A nanobody against Dnaj1p

A phenylalanine on a strand of Dnaj1p marks this site, its aromatic ring offering a nonpolar surface amid acidic neighbors. A nearby helix and the target's C-terminal tail complete the surface facing the nanobody. All structures and binding effects described here are inferred by computation, and none has been observed experimentally.

Target sequence: MTLYEVLGVSQDASESEIRKQYQELAKKYHPDKSSVEGAQEKFLKVTEAYNVLGDAQKRKEYDDQLKREKLYQEFPVSEELFLEDLERDRKEGVYLHTCRCGGRYILAAQDARNSTEKEVIVACNNCSLSILVLLNCDENT

Starting nanobody: EVQLVESGGGVVQPGGSLRLSCVASRITSSNRMMAWYRQTPGNQRDWLATINGGGRAKYADSVKGRFTVSRDNAKNTVYLQMNSLRPEDTALYYCRDIFFNYWGQGTLVTVSS

Backbone model:
């Protein structure tokens, strides 16, 4: 159950829609004034959801987590590796990694250098497995 | 839902050692990149070390040679061994699942005489 579902809003909801839903649900479940069964627990869940979704930075981080969970479900990832864990083939201009099936993961060095993303998914050339390669491991995350 | 729990913090004299643990629940951390950070009041979290699923690690220059990250996949746990501790290592220490950006609540390390 997503935090958006806790507040009863879409993932595309505006900040004002999120705030409005939070205020309405917080009133409904307020522990001092509500006779609803489980009001205290629901109030805490609603408040926790708003603590994240009501802050632009925390919301962005939450949305990124949802996106990453979807990617992991869509691509069977066998390993998460640093870029330097891959073998560098300077003649071919690629990074290589051997798959347990006998195939290979091949990442063009230009794609790794030019990417604006922190990570890239590389599929095996022989089976359905993938690896996730972390392109940037630094203190600013 | 997913929870990372740090433990092993405490008070230690300069030159001492501590071993921190990070236990993951509701996910297997065994193939994931896990990292350690620390934070002092009023400052951003500082990256210390990252370990991949195979046990290979990278370290920030400030802790290289003194800190070692390791993992025990059977216990779903990542460790930070801290040796030769200094007063400037006093901080709240966090573990992180790098790809999913899950964070623990932190464990406090105080280095003072």
């Amino acid at each position: 159950m997503t935090l958006y579902e806790v507040l009863g809003v879409s993932q595309d909801a505006s900040e004002s829609e999120i705030r409005k839903q939070y205020q309405e649900l917080a009133k409904k479940y307020h522990p001092d004034k509500s006779s609803v069964e489980g009001a205290q627990e629901k109030f805490l869940k609603v408040t926790e959801a708003y603590n994240v979704l009501g802050d632009a930075q925390k919301r962005k981080e939450y949305d990124d987590q949802l996106k990453r969970e979807k990617l992991y479900q869509e691509f069977p990832v066998s390993e998460e590796l640093f870029l330097e864990d891959l073998e560098r083939d300077r003649k071919e201009g690629v990074y290589l990694h051997t798959c347990r099936c006998g195939g290979r993961y091949i990442l063009a060095a230009q794609d790794a250098r030019n990417s604006t993303e922190k990570e890239v998914i590389v599929a095996c050339n022989n089976c359905s497995l993938s690896i996730l390669v972390l392109l940037n491991c630094d203190e600013n995350t | 839902e997913v929870q990372l729990v740090e433990s092993g913090g405490g008070v230690v004299q300069p030159g001492g050692s501590l071993r921190l643990s990070c236990v993951a629940s509701r996910i297997t951390s065994s193939n994931r990149m896990m990292a350690w950070y620390r934070q002092t009041p009023g400052n951003q979290r500082d990256w210390l070390a990252t370990i991949n699923g195979g046990g290979r690690a990278k370290y920030a220059d400030s802790v290289k040679g003194r800190f070692t990250v390791s993992r025990d996949n059977a216990k779903n746990t990542v460790y930070l061994q801290m040796n030769s501790l200094r007063p400037e290592d006093t901080a709240l220490y966090y573990c992180r699942d790098i790809f999913f950006n899950y964070w623990g609540q932190g464990t406090l390390v105080t280095v003072s005489s």

Residues are numbered sequentially along each chain, not by an antibody scheme. The phenylalanine is the target's F82. The binder's CDR1 and CDR2 gather around it, while CDR3 meets the target helix bearing Q65, R68, E69 and Y72. Each mutant is made from and compared with the reference, the best design so far.

1. Two CDR3 swaps are made, F to V at position 100 and Y to W at position 102. F100 rests against the target's R68, E69 and Y72, while Y102 touches Q65 and hydrogen-bonds to E69. Predicted binding is essentially unchanged, and the starting design remains the reference. V100 keeps only Y72, and W102 merely grazes the helix. New framework contacts with the target's tail may offset these losses.

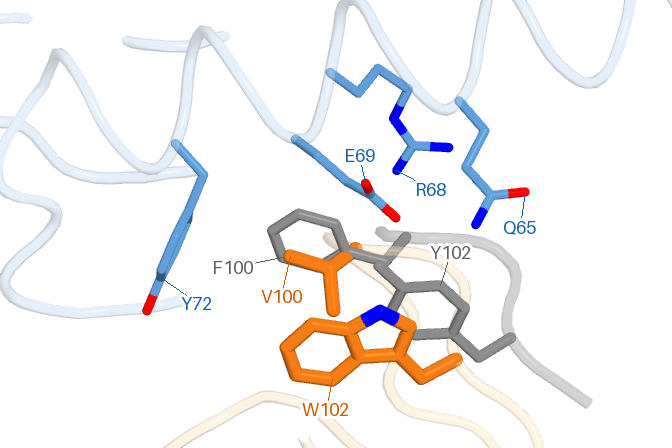
F to V at position 100 and Y to W at position 102, with old side chains gray, new ones orange and target Q65, R68, E69 and Y72 blue. Throughout, dashed lines are the polar contacts of just the one model drawn; the text follows the consensus of the predictions, so the two can differ.

2. The swap is F to W at position 100, enlarging the ring that lies against the target's R68, E69 and Y72. It is computed to be strongly unfavorable and is dropped. The mutant cannot be placed reliably on the target, so crowding of the helix by the indole is only a possible explanation.

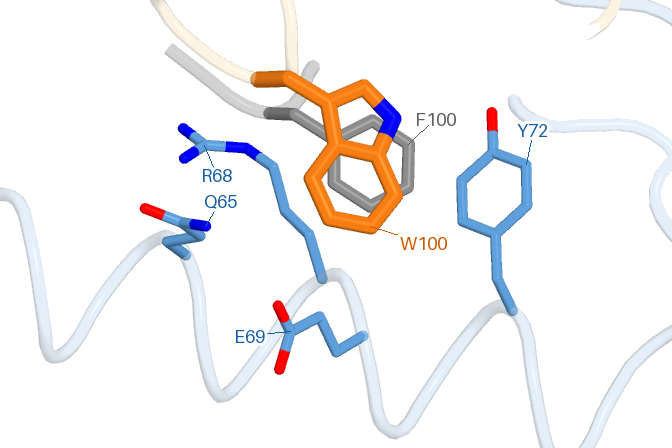
F to W at position 100, with target Q65, R68, E69 and Y72.

3. This mutant combines I to V at position 98 with F to E at position 99. I98 touches the target's L134. F99 contacts the target's R68, Y72, E119 and L132, with a backbone hydrogen bond to R68. Predicted binding is greatly reduced, and the reference stands. No dependable complex emerges. A carboxylate near E119 and nonpolar L132 is plausibly costly, although neither swap is tested alone.

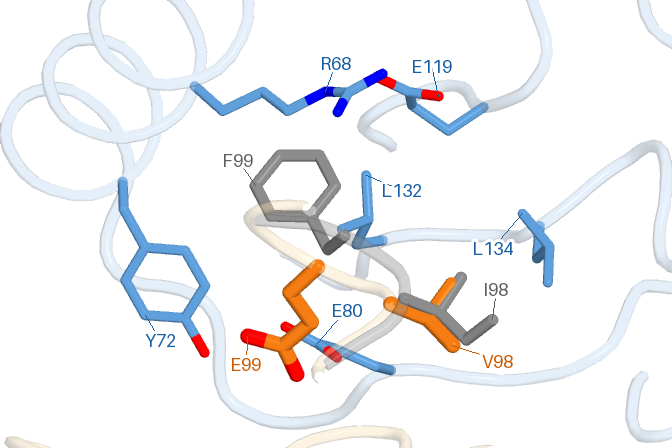
I to V at position 98 and F to E at position 99, overlaid on the reference pose with target R68, Y72, E80, E119, L132 and L134.

4. In CDR1, R to W at position 32 replaces a side chain that leans on the target's E80. The computed effect is about neutral, so arginine stays. W32 only brushes E80, but the binder's R26 forms a salt bridge with it, perhaps compensating.

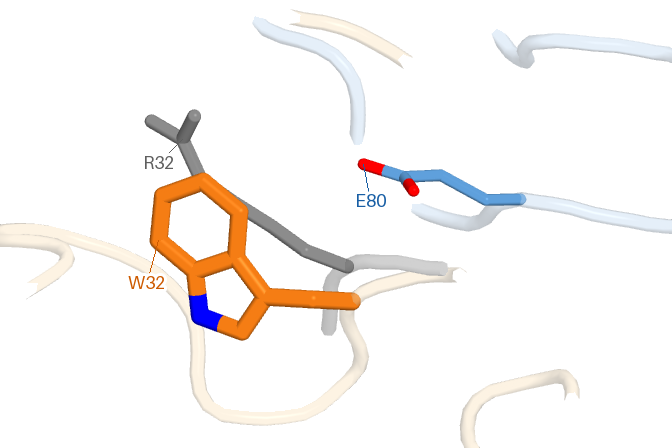
R to W at position 32, beside target E80.

5. The swaps are M to R at position 33 and N to I at position 52. M33 sits among the target's E80, L81, F82 and L134, with a backbone hydrogen bond to E80. N52 touches the target's F82 and hydrogen-bonds to D85. Predicted binding falls sharply, and neither swap is kept. The binding geometry becomes uncertain. Burying a charge in a largely nonpolar patch may be responsible, as may the loss of the asparagine's hydrogen bond.

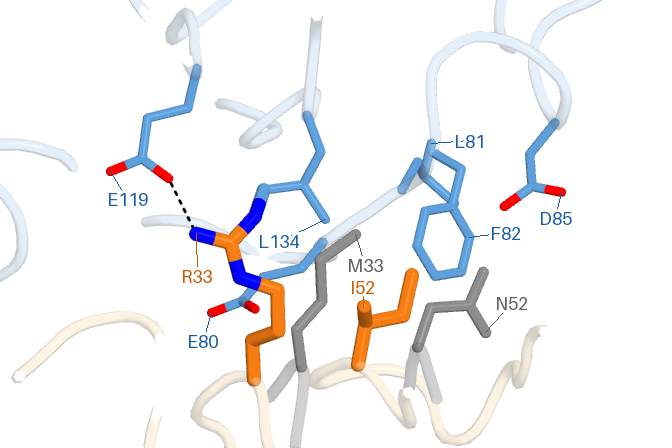
M to R at position 33 and N to I at position 52, with target E80, L81, F82, D85, E119 and L134.

6. A single swap, M to L at position 33, alters the same contact with the target's E80, L81, F82 and L134. Predicted binding is improved, and this mutant becomes the reference. L33 retains those partners and the backbone hydrogen bond, so the contacts do not explain the gain. Leucine, being less flexible, may lose less freedom on binding.

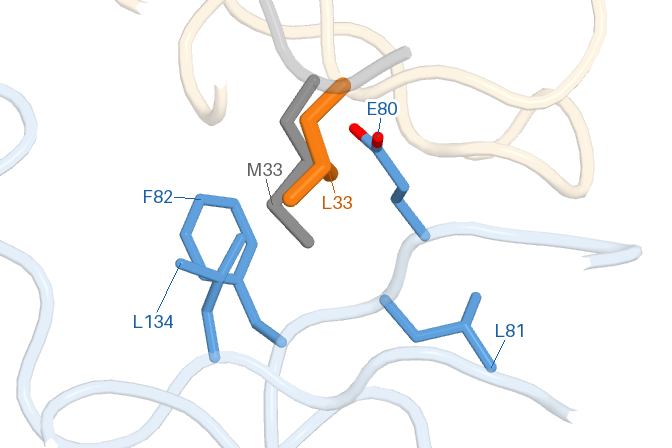
M to L at position 33, with target E80, L81, F82 and L134.

7. Here I to Y at position 98 accompanies F to I at position 100. I98 now only skims the target's F82, while F100 lies along R68, E69 and Y72 and makes a backbone hydrogen bond to Q65. The pair is computed to be unfavorable and is discarded. Y98 reaches the target's L134, but I100 scarcely meets R68, and the binder's F99 loses Y72. A looser hold on the helix seems the likely cost.

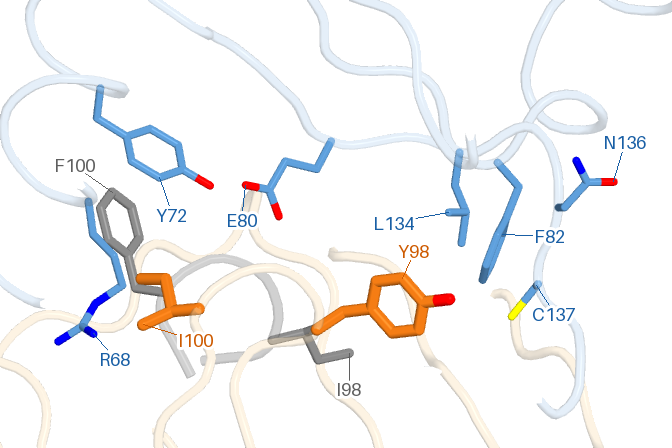
I to Y at position 98 and F to I at position 100, with target R68, Y72, E80, F82 and L134 among those drawn.

8. In CDR2, N to H at position 52 replaces a residue that now touches the target's L81 and hydrogen-bonds to D85. Predicted binding is about the same, and the reference is retained. H52 keeps both interactions and adds the target's F82, suggesting that imidazole can stand in for the amide.

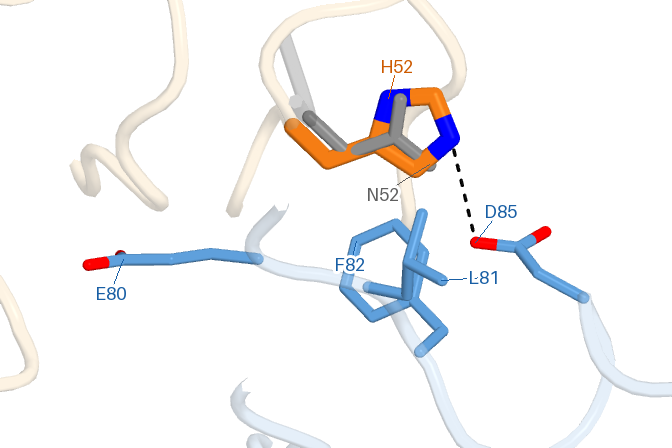
N to H at position 52, with target E80, L81, F82 and D85.

9. The mutant carries G to A at position 54 and R to F at position 56. G54 makes a backbone hydrogen bond to the target's E79, and R56 lightly contacts D85. The combination is computed to be highly unfavorable and is set aside. The nanobody shifts, leaving A54 without a stable partner and F56 at the fringe of the target's F82. The loop may need glycine's flexibility, arginine's charge or both.

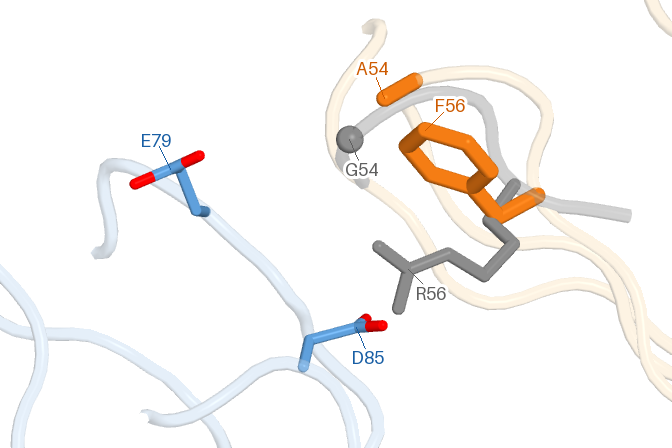
G to A at position 54 and R to F at position 56, with target E79 and D85.

10. The swap N to T at position 52 removes the amide that touches the target's L81 and bonds to D85. It is computed to be favorable and joins L33 in the reference. T52 settles against the target's F82, and the binder's Q44 and R45 engage T141 in the tail. Similar contacts appear with histidine to no benefit, so threonine's smaller size may be what helps.

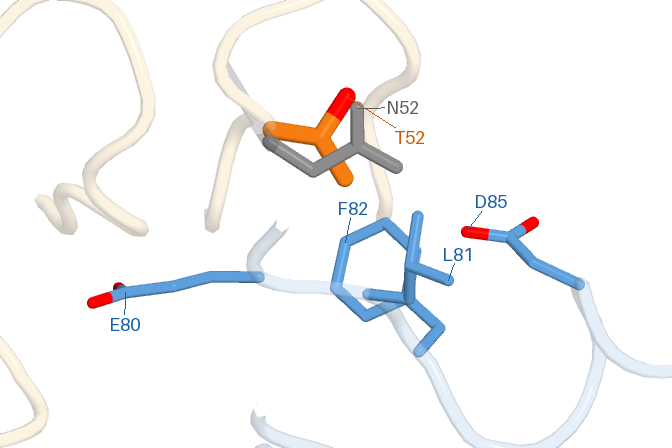
N to T at position 52, with target E80, L81, F82 and D85.

11. Next come T to P at position 52 and R to S at position 56. T52 contacts the target's F82, and R56 now forms a salt bridge with D85. Predicted binding is much reduced, leaving the reference in place. No trustworthy arrangement is found, but proline could distort CDR2, and serine cannot supply the salt bridge.

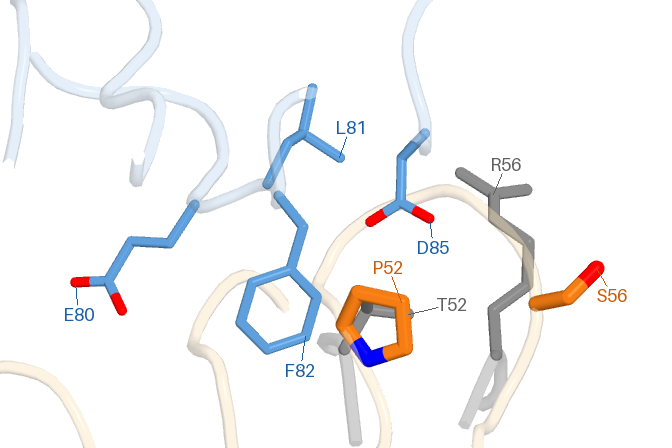
T to P at position 52 and R to S at position 56, with target E80, L81, F82 and D85.

12. CDR3 receives F to R at position 99 and F to M at position 100. F99 contacts the target's R68, L71, Y72, E119 and L132, and F100 its R68, E69 and Y72. Predicted binding is improved, and both swaps enter the reference. R99 keeps the backbone hydrogen bond to R68, lies against the target's Y72 and V77, and forms a salt bridge with E80. M100 preserves the helix contacts. The new charge pair is a plausible cause, though the swaps cannot be credited separately.

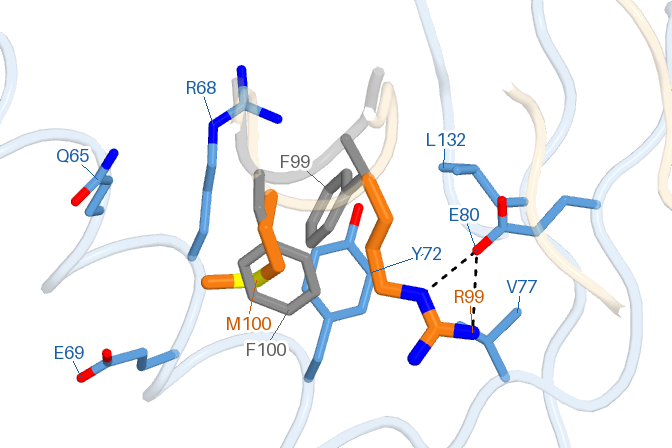
F to R at position 99 and F to M at position 100, with target Q65, R68, E69, Y72, V77, E80 and L132.

13. This mutant pairs L to M at position 33 with R to N at position 96. L33 touches the target's E80, F82 and L134, while R96 lies near the target's like-charged R68. Predicted binding is effectively unchanged, and neither swap is adopted. M33 adds the target's L81, and N96 has no lasting contact. Relief of repulsion might balance the loss of leucine's earlier advantage.

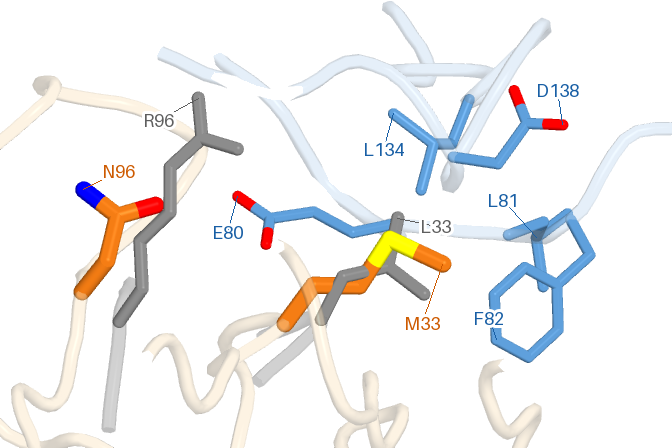
L to M at position 33 and R to N at position 96, with target E80, L81, F82, L134 and D138.

14. The swap S to P at position 30 alters a CDR1 residue with no persistent target contact. It is computed to be roughly neutral, and serine stays. P30 also finds no partner, which probably explains the tolerance, although the binder's R32 gains a salt bridge with the target's E80.

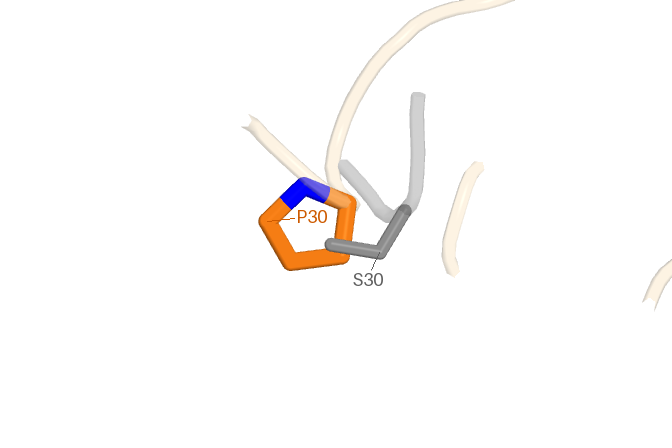
S to P at position 30, with no target residue near enough to draw.

15. The swaps are T to Y at position 52 and R to M at position 99. T52 rests on the target's F82, and R99 touches Y72 and V77 while pairing with E80. Predicted binding drops steeply, and the reference holds. In a shifted complex, Y52 meets the target's L81 and D85, and M99 its E80, L132 and L134. The salt bridge and the framework's hold on the target's T141 are gone. Added bulk, lost charge or both may be responsible.

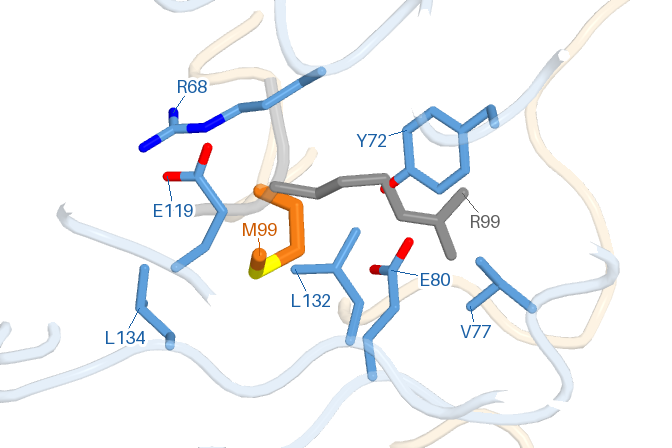
R to M at position 99, with target R68, Y72, V77, E80, E119, L132 and L134.

16. The swap T to A at position 52 trims the side chain lying against the target's F82. Predicted binding hardly changes, so threonine remains. A52 still reaches the ring, implying that a small side chain suffices without a hydroxyl.

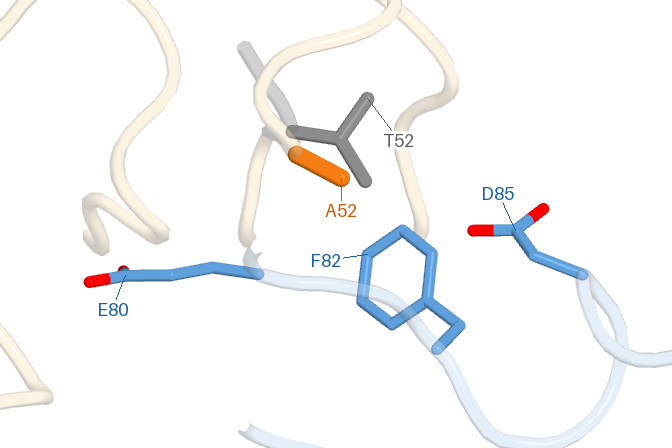
T to A at position 52, with target E80, F82 and D85.

The best design overall is mutant 12, which carries L33, T52, R99 and M100. Its predicted binding is greatly improved over the start, and its interface is modelled with confidence.

Final nanobody: EVQLVESGGGVVQPGGSLRLSCVASRITSSNRLMAWYRQTPGNQRDWLATITGGGRAKYADSVKGRFTVSRDNAKNTVYLQMNSLRPEDTALYYCRDIRMNYWGQGTLVTVSS

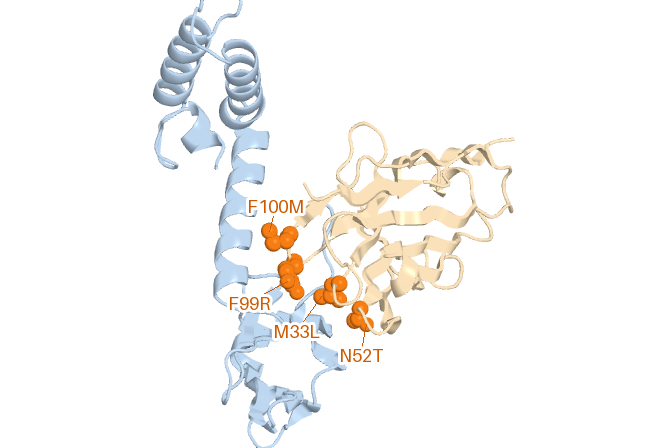
The final complex, with the target pale blue, the binder pale orange and side chains that differ from the start as orange spheres.

The predictions favor a binder that covers the target's F82 with compact, uncharged side chains: leucine at position 33, the original threonine at 50, and threonine or alanine at 52. Around them, the binder's R56, K58 and R99 pair with the target's D85, E84 and E80, respectively. Methionine or phenylalanine at position 100 suits the helix, and framework positions 44 to 47 meet the tail. Positions 30 and 32 appear tolerant.

The clearest thing to avoid is tryptophan at position 100. Paired swaps, whose separate effects are unknown, also argue against a positive charge at 33, an acid at 99, proline or tyrosine at 52, and giving up the binder's G54 or R56.